# Designing a nanobody against an S24/S26 family peptidase

Target, an S24/S26 family peptidase from Paracholeplasma: MLKTIIDNDTFFEVVKTELAHNKTVSFKVKGQSMWPFYHDGLTTVLVSSATSLKKYDVVLANYQGKVILHRIIQIQGDSITLRGDATFRKEVVSVKEVFAKVVEHQTKKTIPSNQIRYRFKVWLWVHNPLRKPFIRLRSIK

Starting nanobody (VHH): DVQLVESGGGLVQPGGSLRLSCAASESISSISILAWYRQGPGEQRELVAVISDSGRAKYADSVKGRFTISRDNAKNMVYLLMSNLRPEDTAVYYCNRYNDDPWGQGTQVTVSS

Backbone model:
């Protein structure tokens, strides 16, 4: 039988503690859900407290007992809709469940989240009519 | 590209103490999160202790009160002080950034009477 992975609660407890002291935290992204902007095992993100959230920010949020790192695609009052850049399902959370936002990421060079060129590329991807085909073609592998 | 090399493992009796060391090939002062993991025989690797660059630490429930993680940015070292060791602490111990591959060779800790 496969080995049991002990949960990541300890890691995210440190993250939340640092953010409560107005510090930032960096870590490498795991998983494929934020392709093409974040690359599994290569991209490092820098996160800060979840203040002044805007559409298309990437955030850490509690969702169904787990922590996810996904993009805000809609904000309606206290309700935030998330989706991975390379996923199809949306996750709806209360704003209280969002505890961090990505302020920059680095695969080769450092890209601030507020960089206009980056935000335009995100907009193009989110509205790309070929987004779903590209995601599906990549996942065949 | 930071390499992390673990050392300080060995054979120890139950109730004993051991200090593991992790030497980094370059500066760790910019690394936000460093951690110790362990992998017992036939088990998956599990997170044991985490420390931020501010020195704030958190521990898995199984080791709270017995283990202490620390970091010395000036020496590029991370430590795990293990006290009151139990047979179930027997494992290969690894030092790493939280989400970073590849892993080092680790250092074996064996707790046996």
């Amino acid at each position: 039988m496969l080995k049991t992975i002990i949960d990541n609660d300890t890691f995210f407890e440190v993250v939340k503690t640092e953010l409560a002291h107005n510090k930032t935290v960096s870590f490498k992204v795991k998983g494929q859900s934020m392709w093409p902007f974040y690359h599994d095992g290569l991209t490092t993100v820098l996160v800060s407290s979840a203040t002044s959230l805007k559409k298309y920010d990437v955030v850490l949020a509690n969702y169904q007992g787990k922590v996810i790192l996904h993009r805000i695609i809609q904000i309606q009052g206290d309700s935030i809709t998330l989706r991975g850049d390379a996923t199809f399902r949306k996750e709806v959370v209360s704003v209280k469940e969002v505890f961090a936002k990505v302020v920059e990421h680095q695969t080769k060079k450092t890209i601030p989240s507020n960089q206009i060129r980056y935000r335009f590329k995100v907009w193009l991807w989110v509205h790309n009519p070929l987004r779903k085909p590209f995601i599906r073609l990549r996942s065949i592998k | 590209d930071v390499q992390l090399v673990e050392s300080g493992g060995g054979l120890v009796q139950p109730g004993g103490s051991l200090r593991l060391s992790c030497a980094a090939s370059e500066s760790i002062s910019s690394i936000s999160i460093l951690a110790w993991y362990r992998q017992g025989p036939g088990e998956q690797r599990e997170l044991v202790a985490v420390i931020s660059d501010s020195g704030r630490a958190k521990y898995a429930d199984s080791v709270k009160g017995r283990f202490t993680i620390s970091r010395d940015n000036a020496k590029n070292m991370v430590y795990l002080l293990m006290s009151n060791l139990r047979p179930e602490d027997t494992a290969v111990y690894y030092c790493n950034r939280y989400n970073d591959d590849p892993w080092g060779q680790g250092t074996q800790v064996t707790v046996s009477s």

The site on the target combines a helical surface (N8, T10, F11, V14, T17, E18, H21), strand residues (V25, S26, F27, K28, L46) and loop residues (K23, T24, K30). It offers a binder hydrophobic side chains, hydrogen-bonding groups and charges of both signs.

Residues are numbered sequentially along each chain, not by an antibody scheme. Every mutation is in the binder and is made on the baseline, meaning the best design so far. All structures and binding effects are computer predictions, not measurements.

## 1. S32→D + D101→G

Problem: Does the S32→D + D101→G design outperform the starting nanobody at binding?

Solution: No, it is predicted to underperform. In CDR1, S32 rests against target V25 and S26 and hydrogen-bonds to S26. Aspartate keeps the bonds but loses the packing against S26. In CDR3, position 101 has no lasting target contact as either residue. Either mutation could be responsible, and neither is kept.

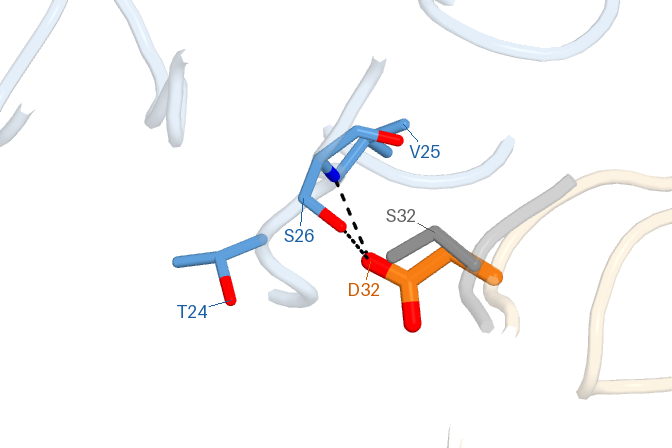
S32→D beside target T24, V25 and S26, with the old side chain gray, the new one orange and the target's residues blue. Each close-up shows one of several predicted models, with close polar atoms joined by dashes; the description keeps to bonds found in a majority of the models.

## 2. S54→G + R56→L

Problem: Would S54→G + R56→L hurt how this binder sticks to the target?

Solution: Yes, it is predicted to hurt badly. Both CDR2 residues engage target E18, S54 through a hydrogen bond and R56 through a salt bridge, and R56 also leans on target H21. Glycine only grazes target K23, while leucine lies against V14, T17 and E18. Taking two polar partners from one carboxylate at once is a plausible cost. The baseline stays.

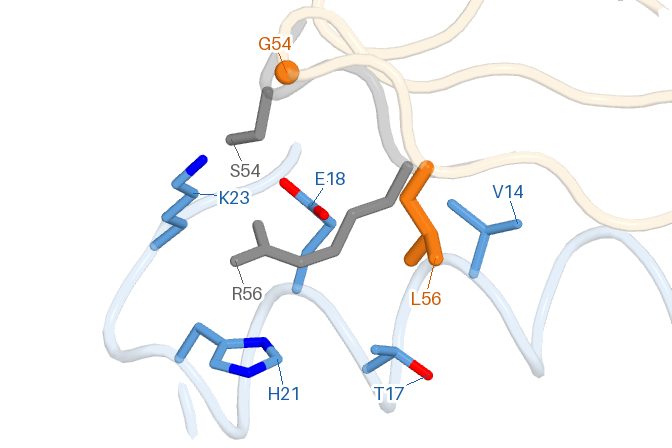
S54→G + R56→L with target V14, T17, E18, H21 and K23.

## 3. S52→N

Problem: Where does the S52→N design land relative to the baseline?

Solution: Far below it in the predictions. S52 in CDR2 sits against target E18 and hydrogen-bonds to it. With asparagine, the binder cannot be placed reliably, so its contacts are unknown. Asparagine can also donate hydrogen bonds, which suggests that serine's small size or geometry matters. S52 remains.

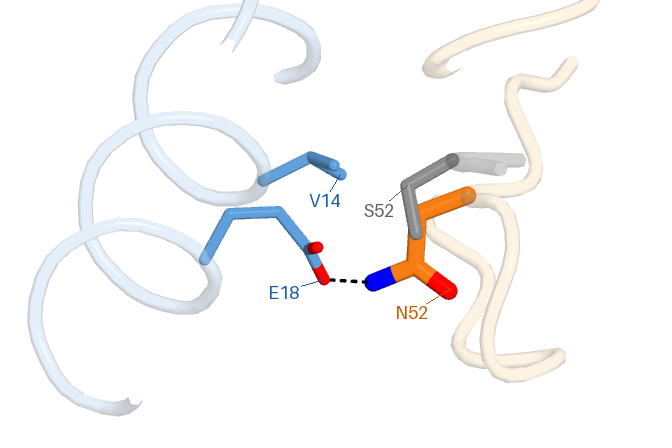
S52→N with target V14 and E18.

## 4. A57→K

Problem: For binding to the target, is A57→K an upgrade or a downgrade?

Solution: A large predicted downgrade. A57 in CDR2 just brushes target V14, and lysine finds no steady partner. Elsewhere, binder V50 loses target F11 and binder K58 loses target E13, while binder Y98 gains target F12. The long, charged side chain may shift how CDR2 sits on the helix. Alanine stays.

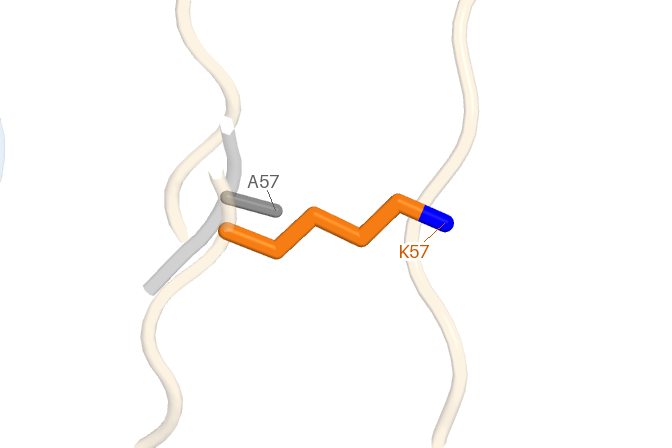
A57→K, with no target residue near enough to draw.

## 5. Y98→N + N99→R

Problem: Is this binder improved by Y98→N + N99→R?

Solution: It appears not; predicted binding worsens sharply. In CDR3, Y98 lies against target N8 and F11 and hydrogen-bonds to N8, while N99 touches target K30. The mutant has no trustworthy modelled placement. Losing an aromatic partner for F11 could hurt, as could putting a positive charge near K30, but the two effects cannot be separated. Both mutations are dropped.

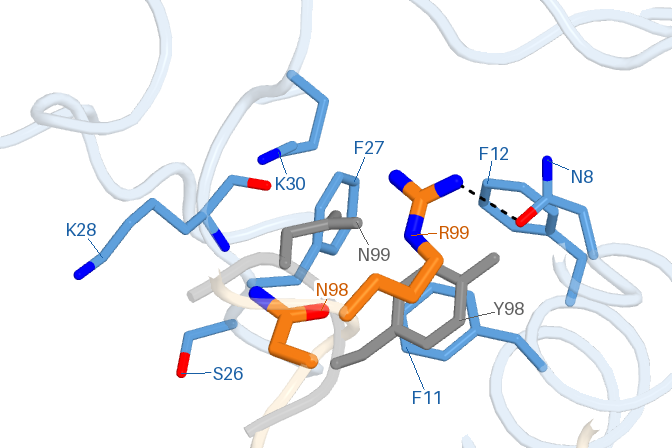
Y98→N + N99→R with target residues including N8, F11, K28 and K30.

## 6. R97→Y + Y98→K

Problem: With R97→Y + Y98→K, is binding tightened or loosened?

Solution: Greatly loosened, by the look of the model. Position 97 makes no stable target contact before or after. Lysine at 98 gives up tyrosine's contacts with target N8 and F11 and lies against target K28, while binder D100 loses its packing and salt bridge with K28. The loss of both aromatic packing and a charge pair probably contributes. The baseline is unchanged.

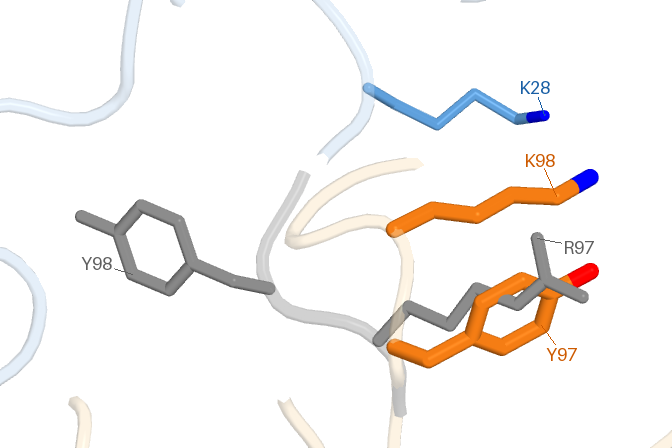
R97→Y + Y98→K near target K28, with the old binder laid onto the new pose.

## 7. I31→T + R56→H

Problem: Does the I31→T + R56→H design outperform the baseline at binding?

Solution: Yes, it is predicted to outperform it. I31 in CDR1 has no steady contact, whereas threonine nestles against target T24, V25, S26 and L46. It also hydrogen-bonds to S26, including backbone to backbone, as binder S32 releases V25 and its own bonds to S26. At 56, histidine gives up the salt bridge to target E18, keeps H21 and adds T17.

Pairing with the target strand is a plausible source of the gain, though neither mutation is tested alone. Both enter the baseline.

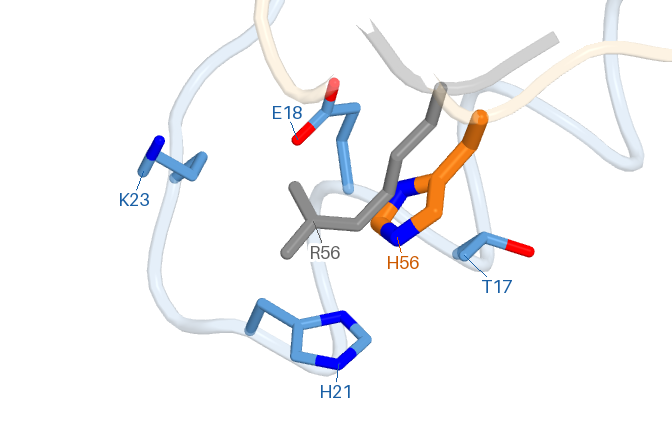
R56→H with target T17, E18, H21 and K23.

## 8. H56→L + D100→Y

Problem: Would H56→L + D100→Y hurt the binder's hold on the target?

Solution: Yes, it is expected to hurt. Leucine at 56 keeps target T17 but trades H21 for V14. Tyrosine at 100 replaces the salt bridge to target K28 with simple packing, and binder N99 also comes to touch K28. The added packing may not repay the lost charge pair or the lost histidine contact. Neither mutation is kept.

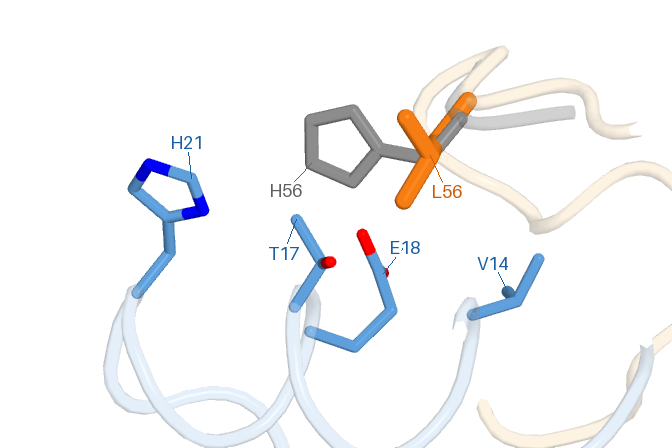
H56→L with target V14, T17, E18 and H21.

## 9. I33→R + Y98→H

Problem: Where does I33→R + Y98→H land relative to the baseline?

Solution: Far below it, as computed. I33 in CDR1 covers target F11, V14, V15 and V25, and binder Y98 meets target I6, N8 and F11. No dependable pose emerges for the mutant. Arginine probably suits this hydrophobic patch poorly, and histidine offers a smaller, more polar ring than tyrosine. Either could matter, and the baseline stands.

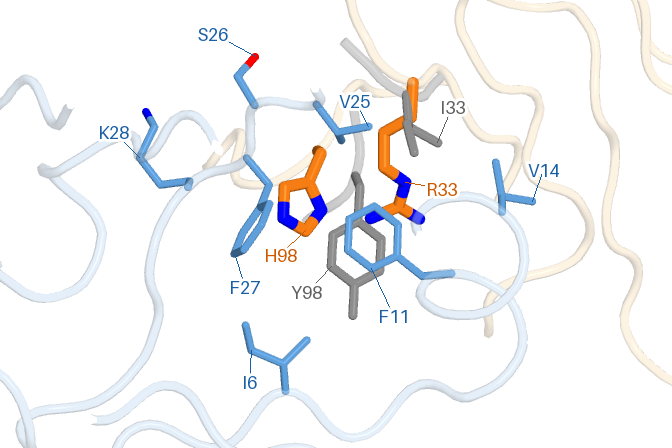
I33→R + Y98→H laid onto the earlier design's pose, with target residues including I6, F11, V14 and V25.

## 10. S32→G

Problem: Is S32→G an upgrade or a downgrade for binding?

Solution: A steep downgrade in the model. In this baseline, S32 only skims target S26, and glycine has no lasting contact. Binder Q44 even gains a contact with target I5, and binder H56 a hydrogen bond to target E18, so the contacts do not explain the result. Glycine may make CDR1 too flexible. Serine stays.

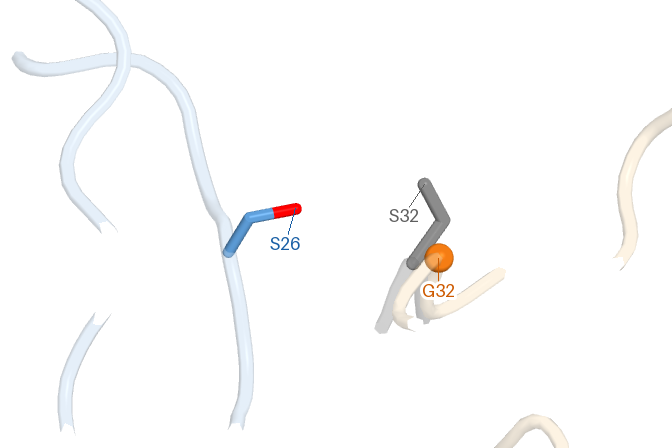
S32→G with target S26.

## 11. D53→F + S54→H

Problem: Is the binder improved by D53→F + S54→H?

Solution: It appears so; predicted binding improves. D53 lightly touches target E18, while phenylalanine has no steady target contact. S54 hydrogen-bonds to target E18 and K23; histidine keeps a bond to E18 and packs against both. Binder H56 also gains a hydrogen bond to E18, and binder V50 reaches target F11.

Removing a negative charge near E18 may help, as may histidine's broader surface. Both mutations are carried forward.

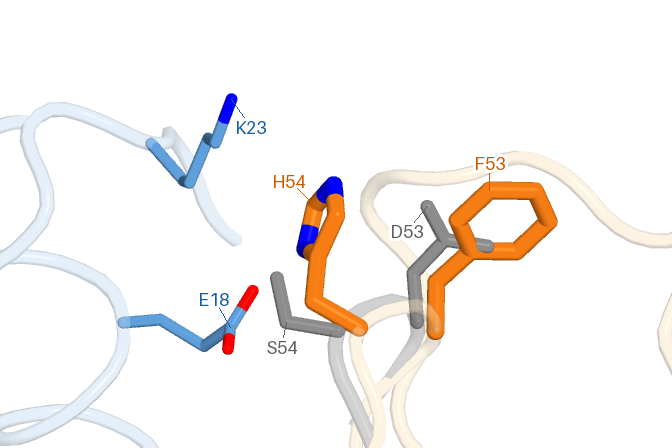
D53→F + S54→H with target E18 and K23.

## 12. T31→I + S52→E

Problem: With T31→I + S52→E, is binding tightened or loosened?

Solution: Much loosened, according to the prediction. T31 holds the target strand through packing and hydrogen bonds to S26, and binder S52 bonds to target E18. The mutant's placement is too uncertain to read. Isoleucine lacks threonine's hydroxyl, and glutamate would bring bulk and like charge to E18, so either could do harm. Both are discarded.

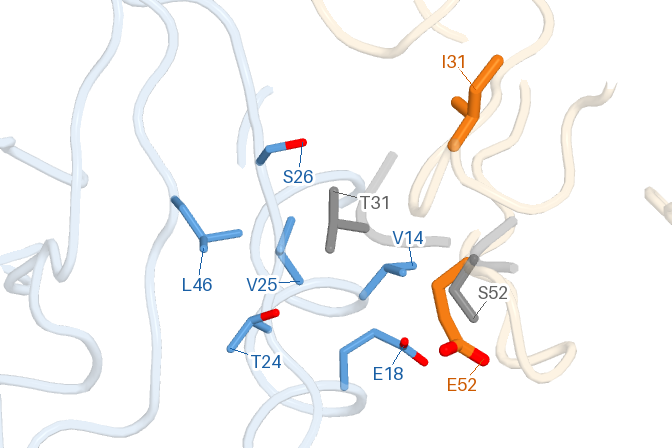
T31→I + S52→E laid onto the earlier design's pose, with target V14, E18, T24, V25, S26 and L46.

## 13. Y59→F

Problem: Does the Y59→F design outperform the baseline?

Solution: No, they are predicted to perform alike. Either ring at this CDR2 position makes only glancing contact with target T10, so the hydroxyl seems to contribute little. The baseline keeps tyrosine.

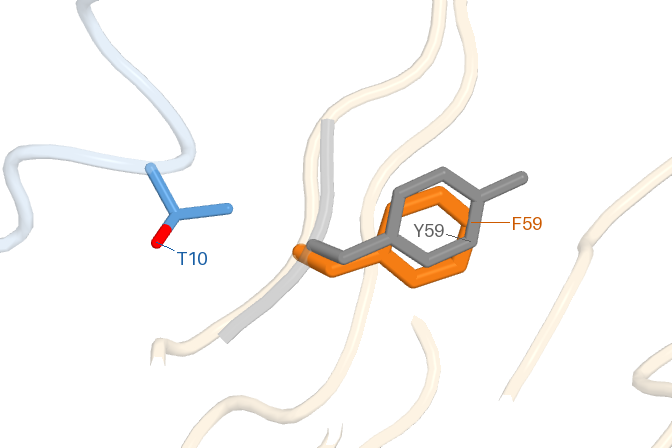
Y59→F with target T10.

## 14. K58→G

Problem: Would K58→G hurt how the binder sticks?

Solution: No, it is actually predicted to help. K58 in CDR2 lies against target E13 and V14, whereas glycine scarcely reaches T10 and V14. Binder I33 also loses target V14 and V15, and binder V50 loses target F11. These losses do not explain a gain, though removing a long side chain might let CDR2 settle with less strain. G58 joins the baseline.

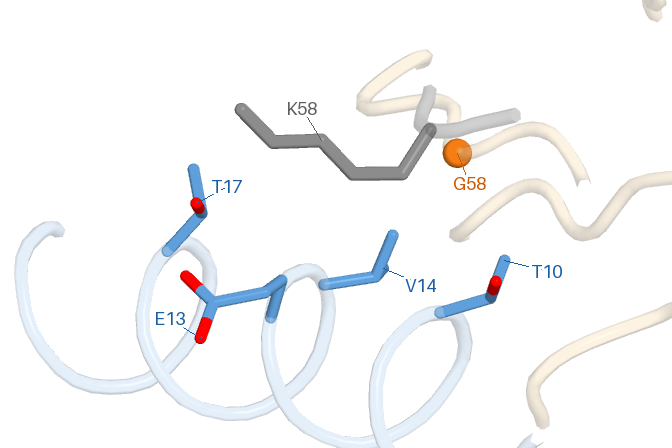
K58→G with target T10, E13, V14 and T17.

## 15. H54→Y

Problem: Where does the H54→Y design land relative to the baseline?

Solution: On par in the predictions. Histidine hydrogen-bonds to target E18 and rests against E18 and K23, while tyrosine keeps only the K23 contact. That bond seems dispensable here, perhaps because binder S52 and H56 also serve E18. Histidine stays.

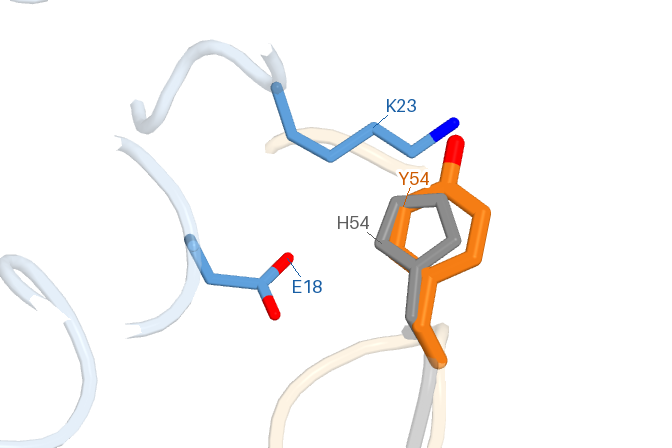
H54→Y with target E18 and K23.

## What this target wants from a binder

The best design carries I31→T + D53→F + S54→H + R56→H + K58→G. It is predicted to bind far better than the starting nanobody, and its interface is modelled with confidence.

Its sequence: DVQLVESGGGLVQPGGSLRLSCAASESISSTSILAWYRQGPGEQRELVAVISFHGHAGYADSVKGRFTISRDNAKNMVYLLMSNLRPEDTAVYYCNRYNDDPWGQGTQVTVSS

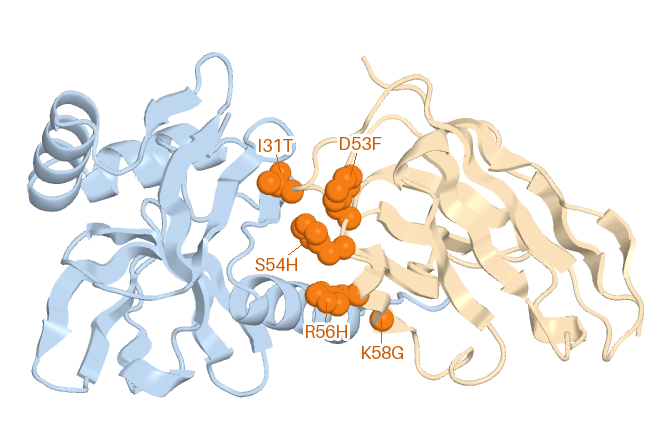
The whole final complex, with the target pale blue, the binder pale orange and side chains that differ from the start as orange spheres.

Around target E18, the predictions favor a cluster of hydrogen-bond donors: a small serine at binder 52 and histidines at 54 and 56, with tyrosine also tolerated at 54. Along the target strand, they favor binder T31, which pairs with the backbone of target S26.

The hydrophobic surface appears to want nonpolar or aromatic cover, with binder I33 on target F11 and V25, binder Y98 on F11, and binder V50 on target T10 and V14. Target K28 and K30 are met by binder N99 and by salt bridges from binder D100 and D101, which argues for keeping that end of CDR3 acidic.

The predictions also favor serine at binder 32, alanine at 57 and glycine at 58, although all three make little contact. They disfavor asparagine at 52, lysine at 57 and glycine at 32. On the weaker evidence of paired mutations, they also advise against positive charge at 33 or 98, acidic residues at 52 or 53, and leucine at 56.